# Side-chain replacements in a minibinder against a Sulfobacillus DUF86 protein

The binder covered a largely helical surface of the DUF86 domain-containing protein from Sulfobacillus, where nonpolar side chains lay among arginines and acidic residues. All structures and changes in binding described here were predicted by computation, and none was measured.

Target sequence: MMARPRAYLEQILQSLDRIASYAADGSRAFFESPLLQDGIVHNLELIGASVKELPADLLAGYPDIPWSSIARMRDRLAHHYLGLDLELVWEVVGHDLPPLKDAVVAMLRTMGQVPE

Starting binder, 74 residues: MSFPEKLVIKMKRAIEKNKRRIASGKEGGEKLKETKNDLKESKESLKALEAAVASGGAAIPKTALLKVKTLLLQ

Predicted starting complex, target first:
């Protein structure tokens, strides 16, 4: 399982890019579209699941990212998104994901490859 | 109202909801343990959040805010 961190980082980056695309038309479009909501929530779950698989020594290099909260968020979304507080989801997308993307890109560069 | 003040209101509602769920006796086993743990963490986070709001609210750490958001996504 030694090469798996890059695959999870690539999946996180892909999910982040999909969320950015789904969020591109702003908060009104998000709150009015179950399709955009489902797409964003699904990709947040994928990010949280992939973060759970990253080795602790890799995460320790980026202590300003709340890795444990991101991982726990996946479990919350998977079990509790019926009646989900979409305002909180939108706040996560706008404030918590950009620093995560910067960290993931930096990790991939250290490993000698940047996925598309 | 500021976003941290909105979080205080949401957290107070979540605490009352969890208190009612525990008192109802309808949950058992691992679900009850989870609800009790969520209640404990929510009370601790509420104290911290209220203190930050009282101090002007400007310097709430992102890690603390995401923890609150995560607790509220129950």
């Amino acid at each position: 399982m030694m090469a798996r961190p890059r695959a999870y980082l690539e999946q996180i980056l892909q999910s982040l890019d999909r969320i950015a695309s789904y969020a591109a038309d702003g908060s009104r479009a998000f709150f009015e579209s179950p399709l955009l909501q489902d797409g964003i929530v699904h990709n947040l779950e994928l990010i949280g699941a992939s973060v759970k698989e990253l080795p602790a020594d890799l995460l320790a290099g980026y202590p300003d990212i709340p890795w444990s909260s991101i991982a726990r968020m996946r479990d919350r979304l998977a079990h509790h998104y019926l009646g989900l507080d979409l305002e909180l989801v939108w706040e996560v997308v706008g404030h918590d994901l950009p620093p995560l993307k910067d960290a993931v890109v930096a990790m991939l560069r250290t490993m000698g490859q940047v996925p598309e | 109202m500021s976003f941290p003040e909105k979080l205080v209101i949401k957290m107070k509602r979540a605490i009352e909801k969890n208190k009612r769920r525990i008192a109802s006796g309808k949950e058992g086993g691992e679900k009850l343990k989870e609800t009790k743990n969520d209640l404990k963490e929510s009370k601790e986070s509420l104290k911290a959040l209220e203190a930050a709001v009282a101090s002007g609210g400007a310097a709430i750490p992102k890690t603390a805010l995401l923890k609150v958001k995560t607790l509220l996504l129950q």

Initially, binder residues L66, T70, L72 and L73, in and just after helix 3, lay against a patch that included target P66, I70, M73 and L88. Lysines on binder helix 1 paired with target D85 and E87, and acidic residues on helix 2 with target R72 and R76. Each design was made from, and compared with, the best so far, called the baseline. Residues below belong to the binder unless assigned to the target.

## 1. L73->T and Q74->D

Compared with the baseline, the binder carrying L73->T and Q74->D showed a large loss of predicted affinity. In the C-terminal tail, L73 had rested against target M73 and L88, while Q74 had grazed target R76. The variant could not be placed reliably, so lost nonpolar contact was only a possible cause. Neither replacement was kept.

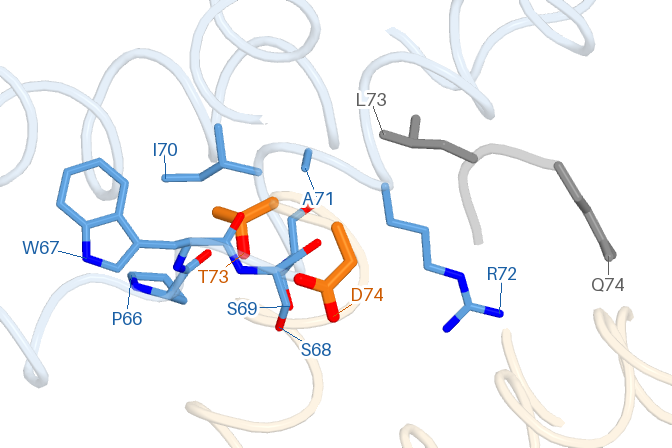
L73->T and Q74->D are overlaid on the earlier pose near target P66 to R72, with old side chains gray, new ones orange and target residues blue. Here and below, any dashes link polar atoms that lie close in one sampled model; the text goes by what most predictions agree on, which may be fewer bonds.

## 2. D38->E and K62->R

D38->E and K62->R left predicted binding about level with the baseline, which was retained. On helix 2, D38 had formed salt bridges with target R72 and R76, whereas the longer glutamate paired only with the latter. In the loop, R62 settled against target P99, which the lysine had only brushed.

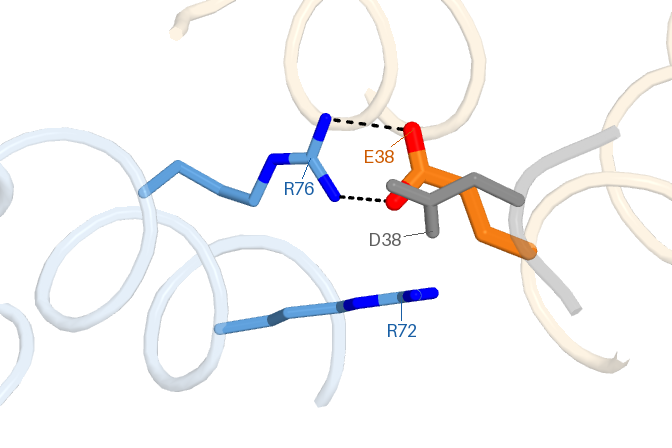
D38->E is shown with target R72 and R76.

## 3. A64->N and K67->P

With A64->N and K67->P built in, the binder was predicted to be a tighter partner and became the baseline. Loop residue A64 had made no lasting contact, but asparagine hydrogen-bonded to the backbone of target D64 and leaned on target P66. Early in helix 3, P67 also met target P66, where lysine had merely skimmed target S69. These additions may have outweighed the contacts lost by T63 and L73.

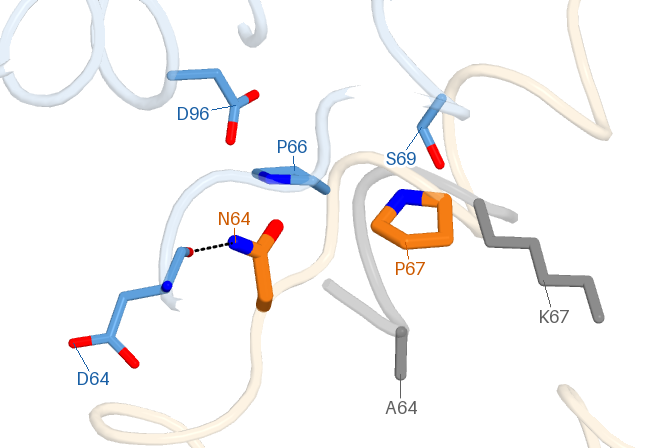
A64->N and K67->P are shown with target D64, P66, S69 and D96.

## 4. N64->Q and Q74->E

Relative to the baseline, the design with N64->Q and Q74->E lost much of its computed affinity and was discarded. N64 had bonded to the backbone of target D64, and the backbone of Q74 to target H80. One replacement lengthened an amide side chain and the other added a negative charge, but without a dependable pose the cause remained unclear.

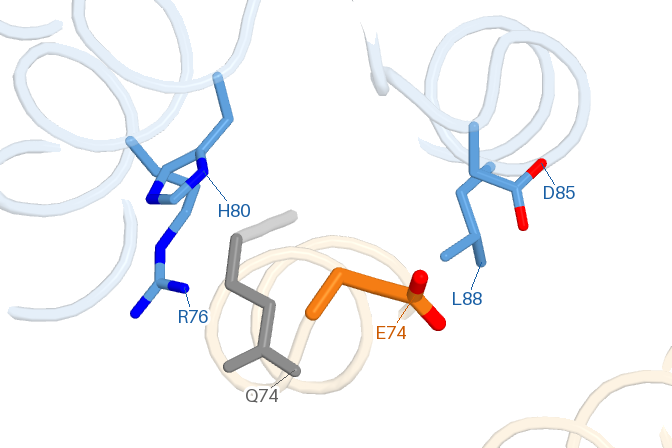
Q74->E is shown with target R76, H80, D85 and L88.

## 5. T70->V and Q74->N

T70->V and Q74->N raised predicted binding above the baseline, and both were carried forward. On helix 3, valine gave up threonine's hydrogen bond to the backbone of target S69 and lay against target R72, M73 and R76. Methionine and the aliphatic stems of arginines plausibly suited a methyl group in place of a hydroxyl. N74 exchanged a bond to target H80 for bonds to the backbone of target R76 and H79. Neither replacement was tested alone.

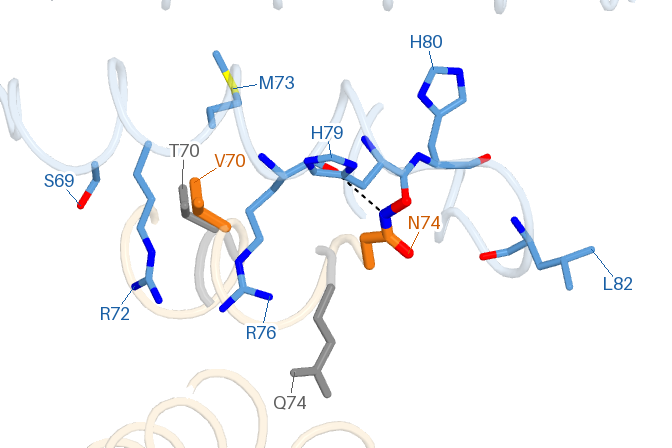
T70->V and Q74->N are shown with target S69, R72, M73, R76, H79 and H80.

## 6. L66->S and L73->F

Given L66->S and L73->F, the binder was modelled as a far looser partner, and the baseline stood. L66 had nestled among target P66, S69, I70, V92 and D96; serine offered only a hydrogen bond to the last. F73 lost leucine's contacts with target L77, D85 and L88 and scarcely reached target R72 and R76. The binder took a different pose, perhaps because both nonpolar anchors were disturbed.

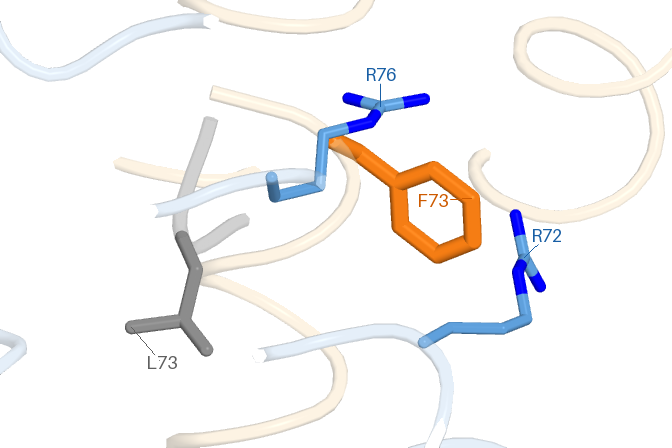
L73->F is shown with target R72 and R76, with the earlier binder overlaid on the new pose.

## 7. K69->L

Against the baseline, the binder carrying K69->L showed a large gain in predicted affinity, and the replacement was adopted. This helix 3 lysine had lain along target E91 and V92 and formed a salt bridge with target D96. Leucine instead sat among target M73, L88 and V92, suggesting that covering this nonpolar patch was worth more than the charge pair. The pose shifted, bringing L7 against target L88 and E34 against target R72.

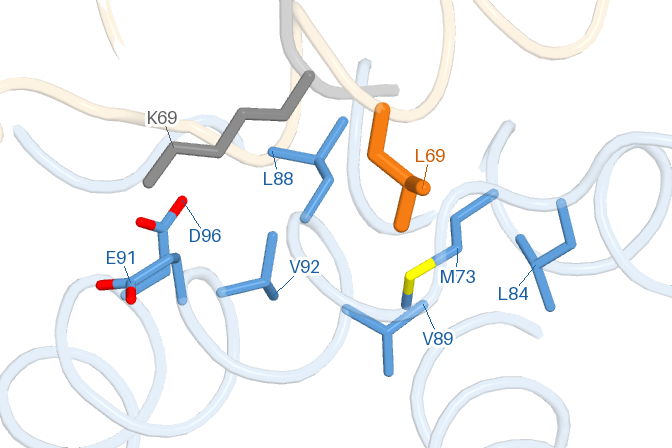
K69->L is shown with target M73, L88, E91, V92 and D96.

## 8. E34->R and L73->M

E34->R and L73->M lowered modelled binding from the baseline and were dropped. On helix 2, E34 had paired with target R72 and R76, whereas arginine found no stable partner. M73 preserved leucine's contacts with target R76, L77, H80 and L84. Charge reversal beside the target arginines was therefore the likelier cause, although it was not isolated.

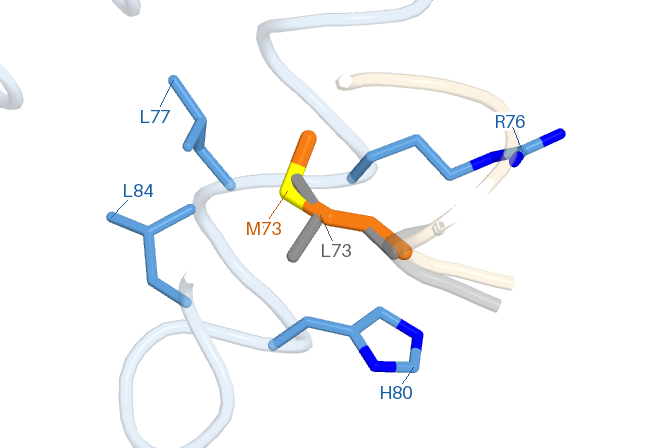
L73->M is shown with target R76, L77, H80 and L84.

## 9. I60->N and N74->H

With I60->N and N74->H, the binder was expected to hold the target more loosely, so the baseline remained. Loop residue I60 had rested on target E91 and H95, contacts that the polar asparagine did not sustain. Position 74 was by now marginal with either side chain. The lost isoleucine packing may have mattered, as may a broken salt bridge between E34 and target R72.

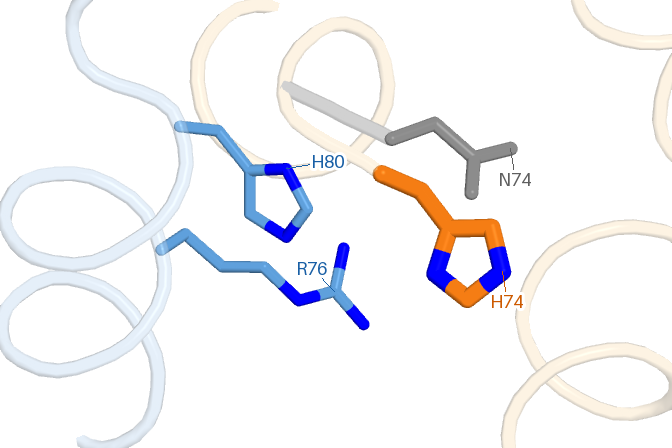
N74->H is shown with target R76 and H80.

## 10. E41->N and L69->G

The design carrying E41->N and L69->G fell far below the baseline in predicted affinity and was set aside. On helix 2, E41 had hydrogen-bonded to target S68 and S69 and paired with target R72. Asparagine removed that charge, while glycine removed the side chain covering target M73, L88 and V92 and could have destabilized helix 3. No trustworthy pose emerged to distinguish these effects.

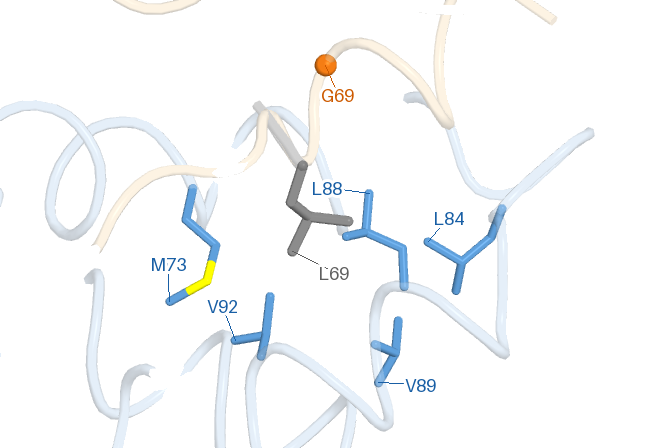
L69->G is overlaid on the earlier pose with target M73, L84, L88, V89 and V92.

## 11. V70->F

V70->F sent computed binding sharply down from the baseline and was not kept. Phenylalanine touched the same target residues as valine, namely S69, R72, M73 and R76, so local contacts did not explain the result. Elsewhere, E34 parted from target R72 and F3 from target L88, suggesting that the bulky ring disturbed the seating of the other helices.

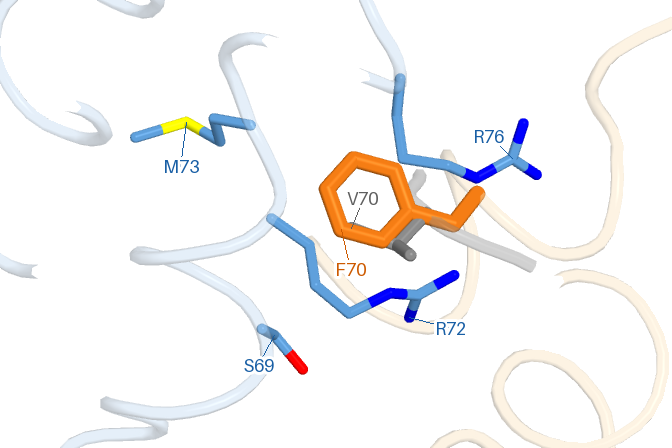
V70->F is shown with target S69, R72, M73 and R76.

## 12. K10->F and L65->F

Introducing K10->F and L65->F made the binder a much weaker predicted partner, leaving the baseline in place. On helix 1, position 10 traded a salt bridge with target D85 for packing against target E87 and L88. On helix 3, F65 kept leucine's contacts, including target L88, E91 and H95, and added target V92. Meanwhile F3 lost target E87, L88 and E91, possibly displaced by the new rings.

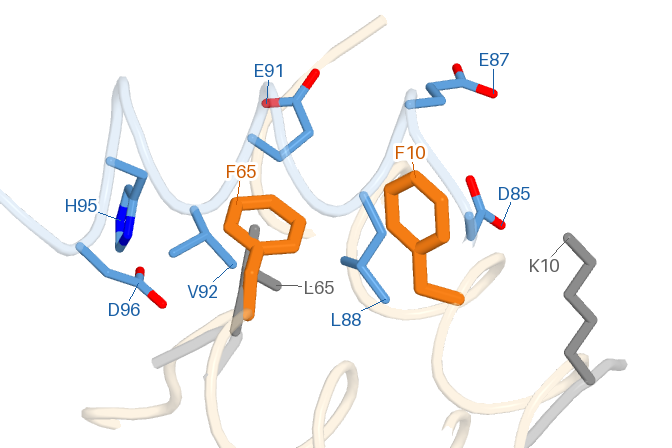
K10->F and L65->F are shown with target D85, E87, L88, E91, V92 and H95.

## 13. N37->K and L66->F

The binder carrying N37->K and L66->F showed essentially no change in predicted affinity from the baseline and was not adopted. On helix 2, K37 lay against target R72, which asparagine had hardly reached, but brought like charges together. F66 retained leucine's contacts and added target L97. Either both effects were small or they offset each other.

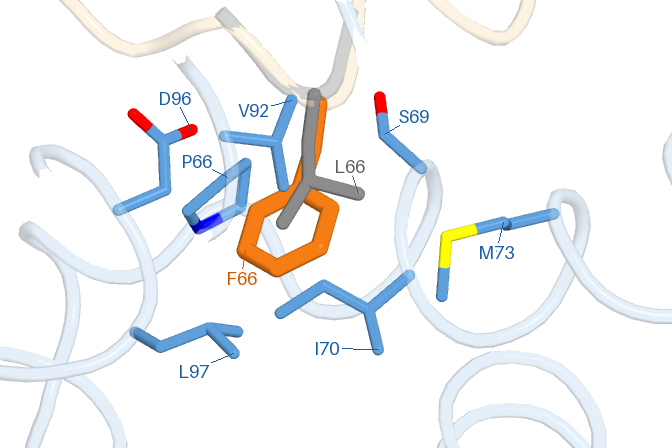
L66->F is shown with target P66, I70, M73, V92, D96 and L97.

## 14. L69->F

L69->F put modelled binding far below the baseline, so leucine stayed. The ring kept target M73, L88 and V92 and also reached target L77, L84 and V89. However, E34 lost its salt bridge with target R72, and E41 its bonds to target S68 and the backbone of target S69. Extra bulk at the centre apparently came at the expense of helix 2.

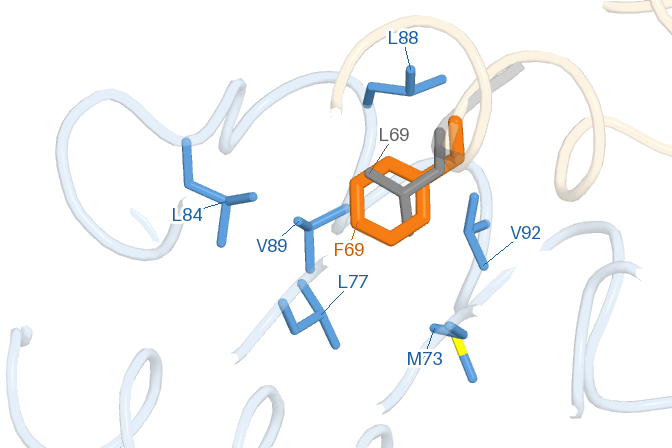
L69->F is shown with target M73, L77, L84, L88, V89 and V92.

## 15. D38->T and P67->S

With D38->T and P67->S, the binder was predicted to be a far looser partner than the baseline and was rejected. Threonine could not replace the salt bridges from D38 to target R72 and R76. Serine hydrogen-bonded to target S69 but lacked proline's packing against target P66 and S69. Either loss could have contributed.

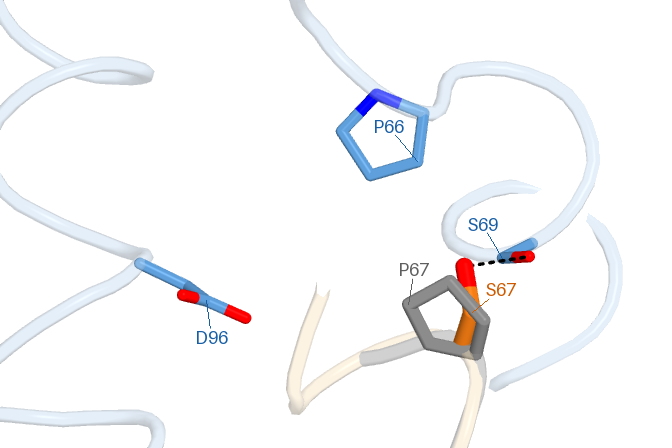
P67->S is shown with target P66, S69 and D96.

## 16. N64->D and L66->M

The design with N64->D and L66->M roughly matched the baseline in computed affinity and did not replace it. Binder D64 stayed against target P66 but lost the bond to the target backbone and sat near the like charge of target D96. M66 lost target P66 but kept target I70, M73, V92 and D96, which may have sufficed.

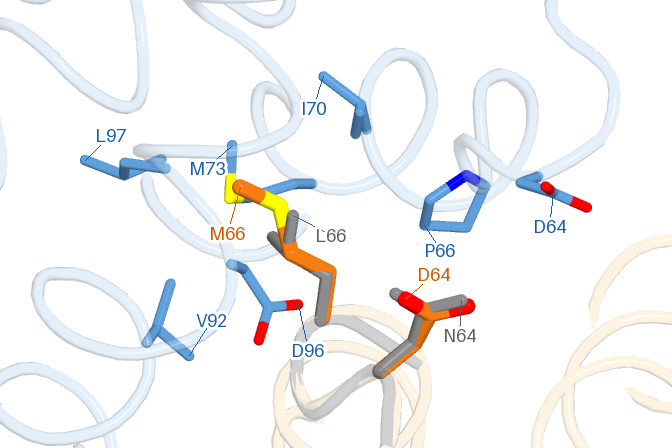
N64->D and L66->M are shown with target D64, P66, I70, M73, V92 and D96.

## What the target wants from a binder

The best design carried A64->N, K67->P, K69->L, T70->V and Q74->N. It was predicted to bind far better than the start, with a confidently modelled interface.

Final sequence: MSFPEKLVIKMKRAIEKNKRRIASGKEGGEKLKETKNDLKESKESLKALEAAVASGGAAIPKTNLLPVLVLLLN

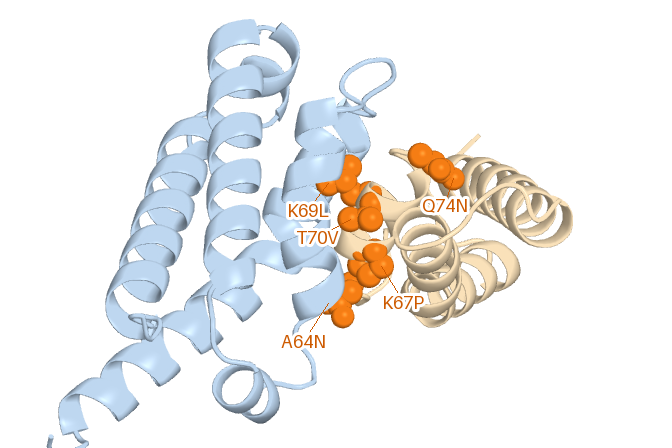
The final complex is shown with the target pale blue, the binder pale orange and side chains that differ from the start as orange spheres.

The predictions favored moderately sized nonpolar side chains on helix 3. The clearest case was leucine at 69, against target M73, L88 and V92, supported by valine at 70. Phenylalanine at either position was strongly disfavored, even where it touched more of the target. Position 66 accepted leucine or, in paired replacements, phenylalanine or methionine. F3, I60, L65 and L73 extended the packing, while N64 and P67 covered target P66.

Around this core, the predictions favored complementary charge: acidic E34, D38 and E41 facing target R72 or R76, and K10 facing target D85. Although the evidence came from paired replacements, they argued against removing those charges or putting small or polar residues at 60, 66, 69 or 73. Overall, they favored filling the nonpolar patch only as far as helix 2 could keep its salt bridges and hydrogen bonds.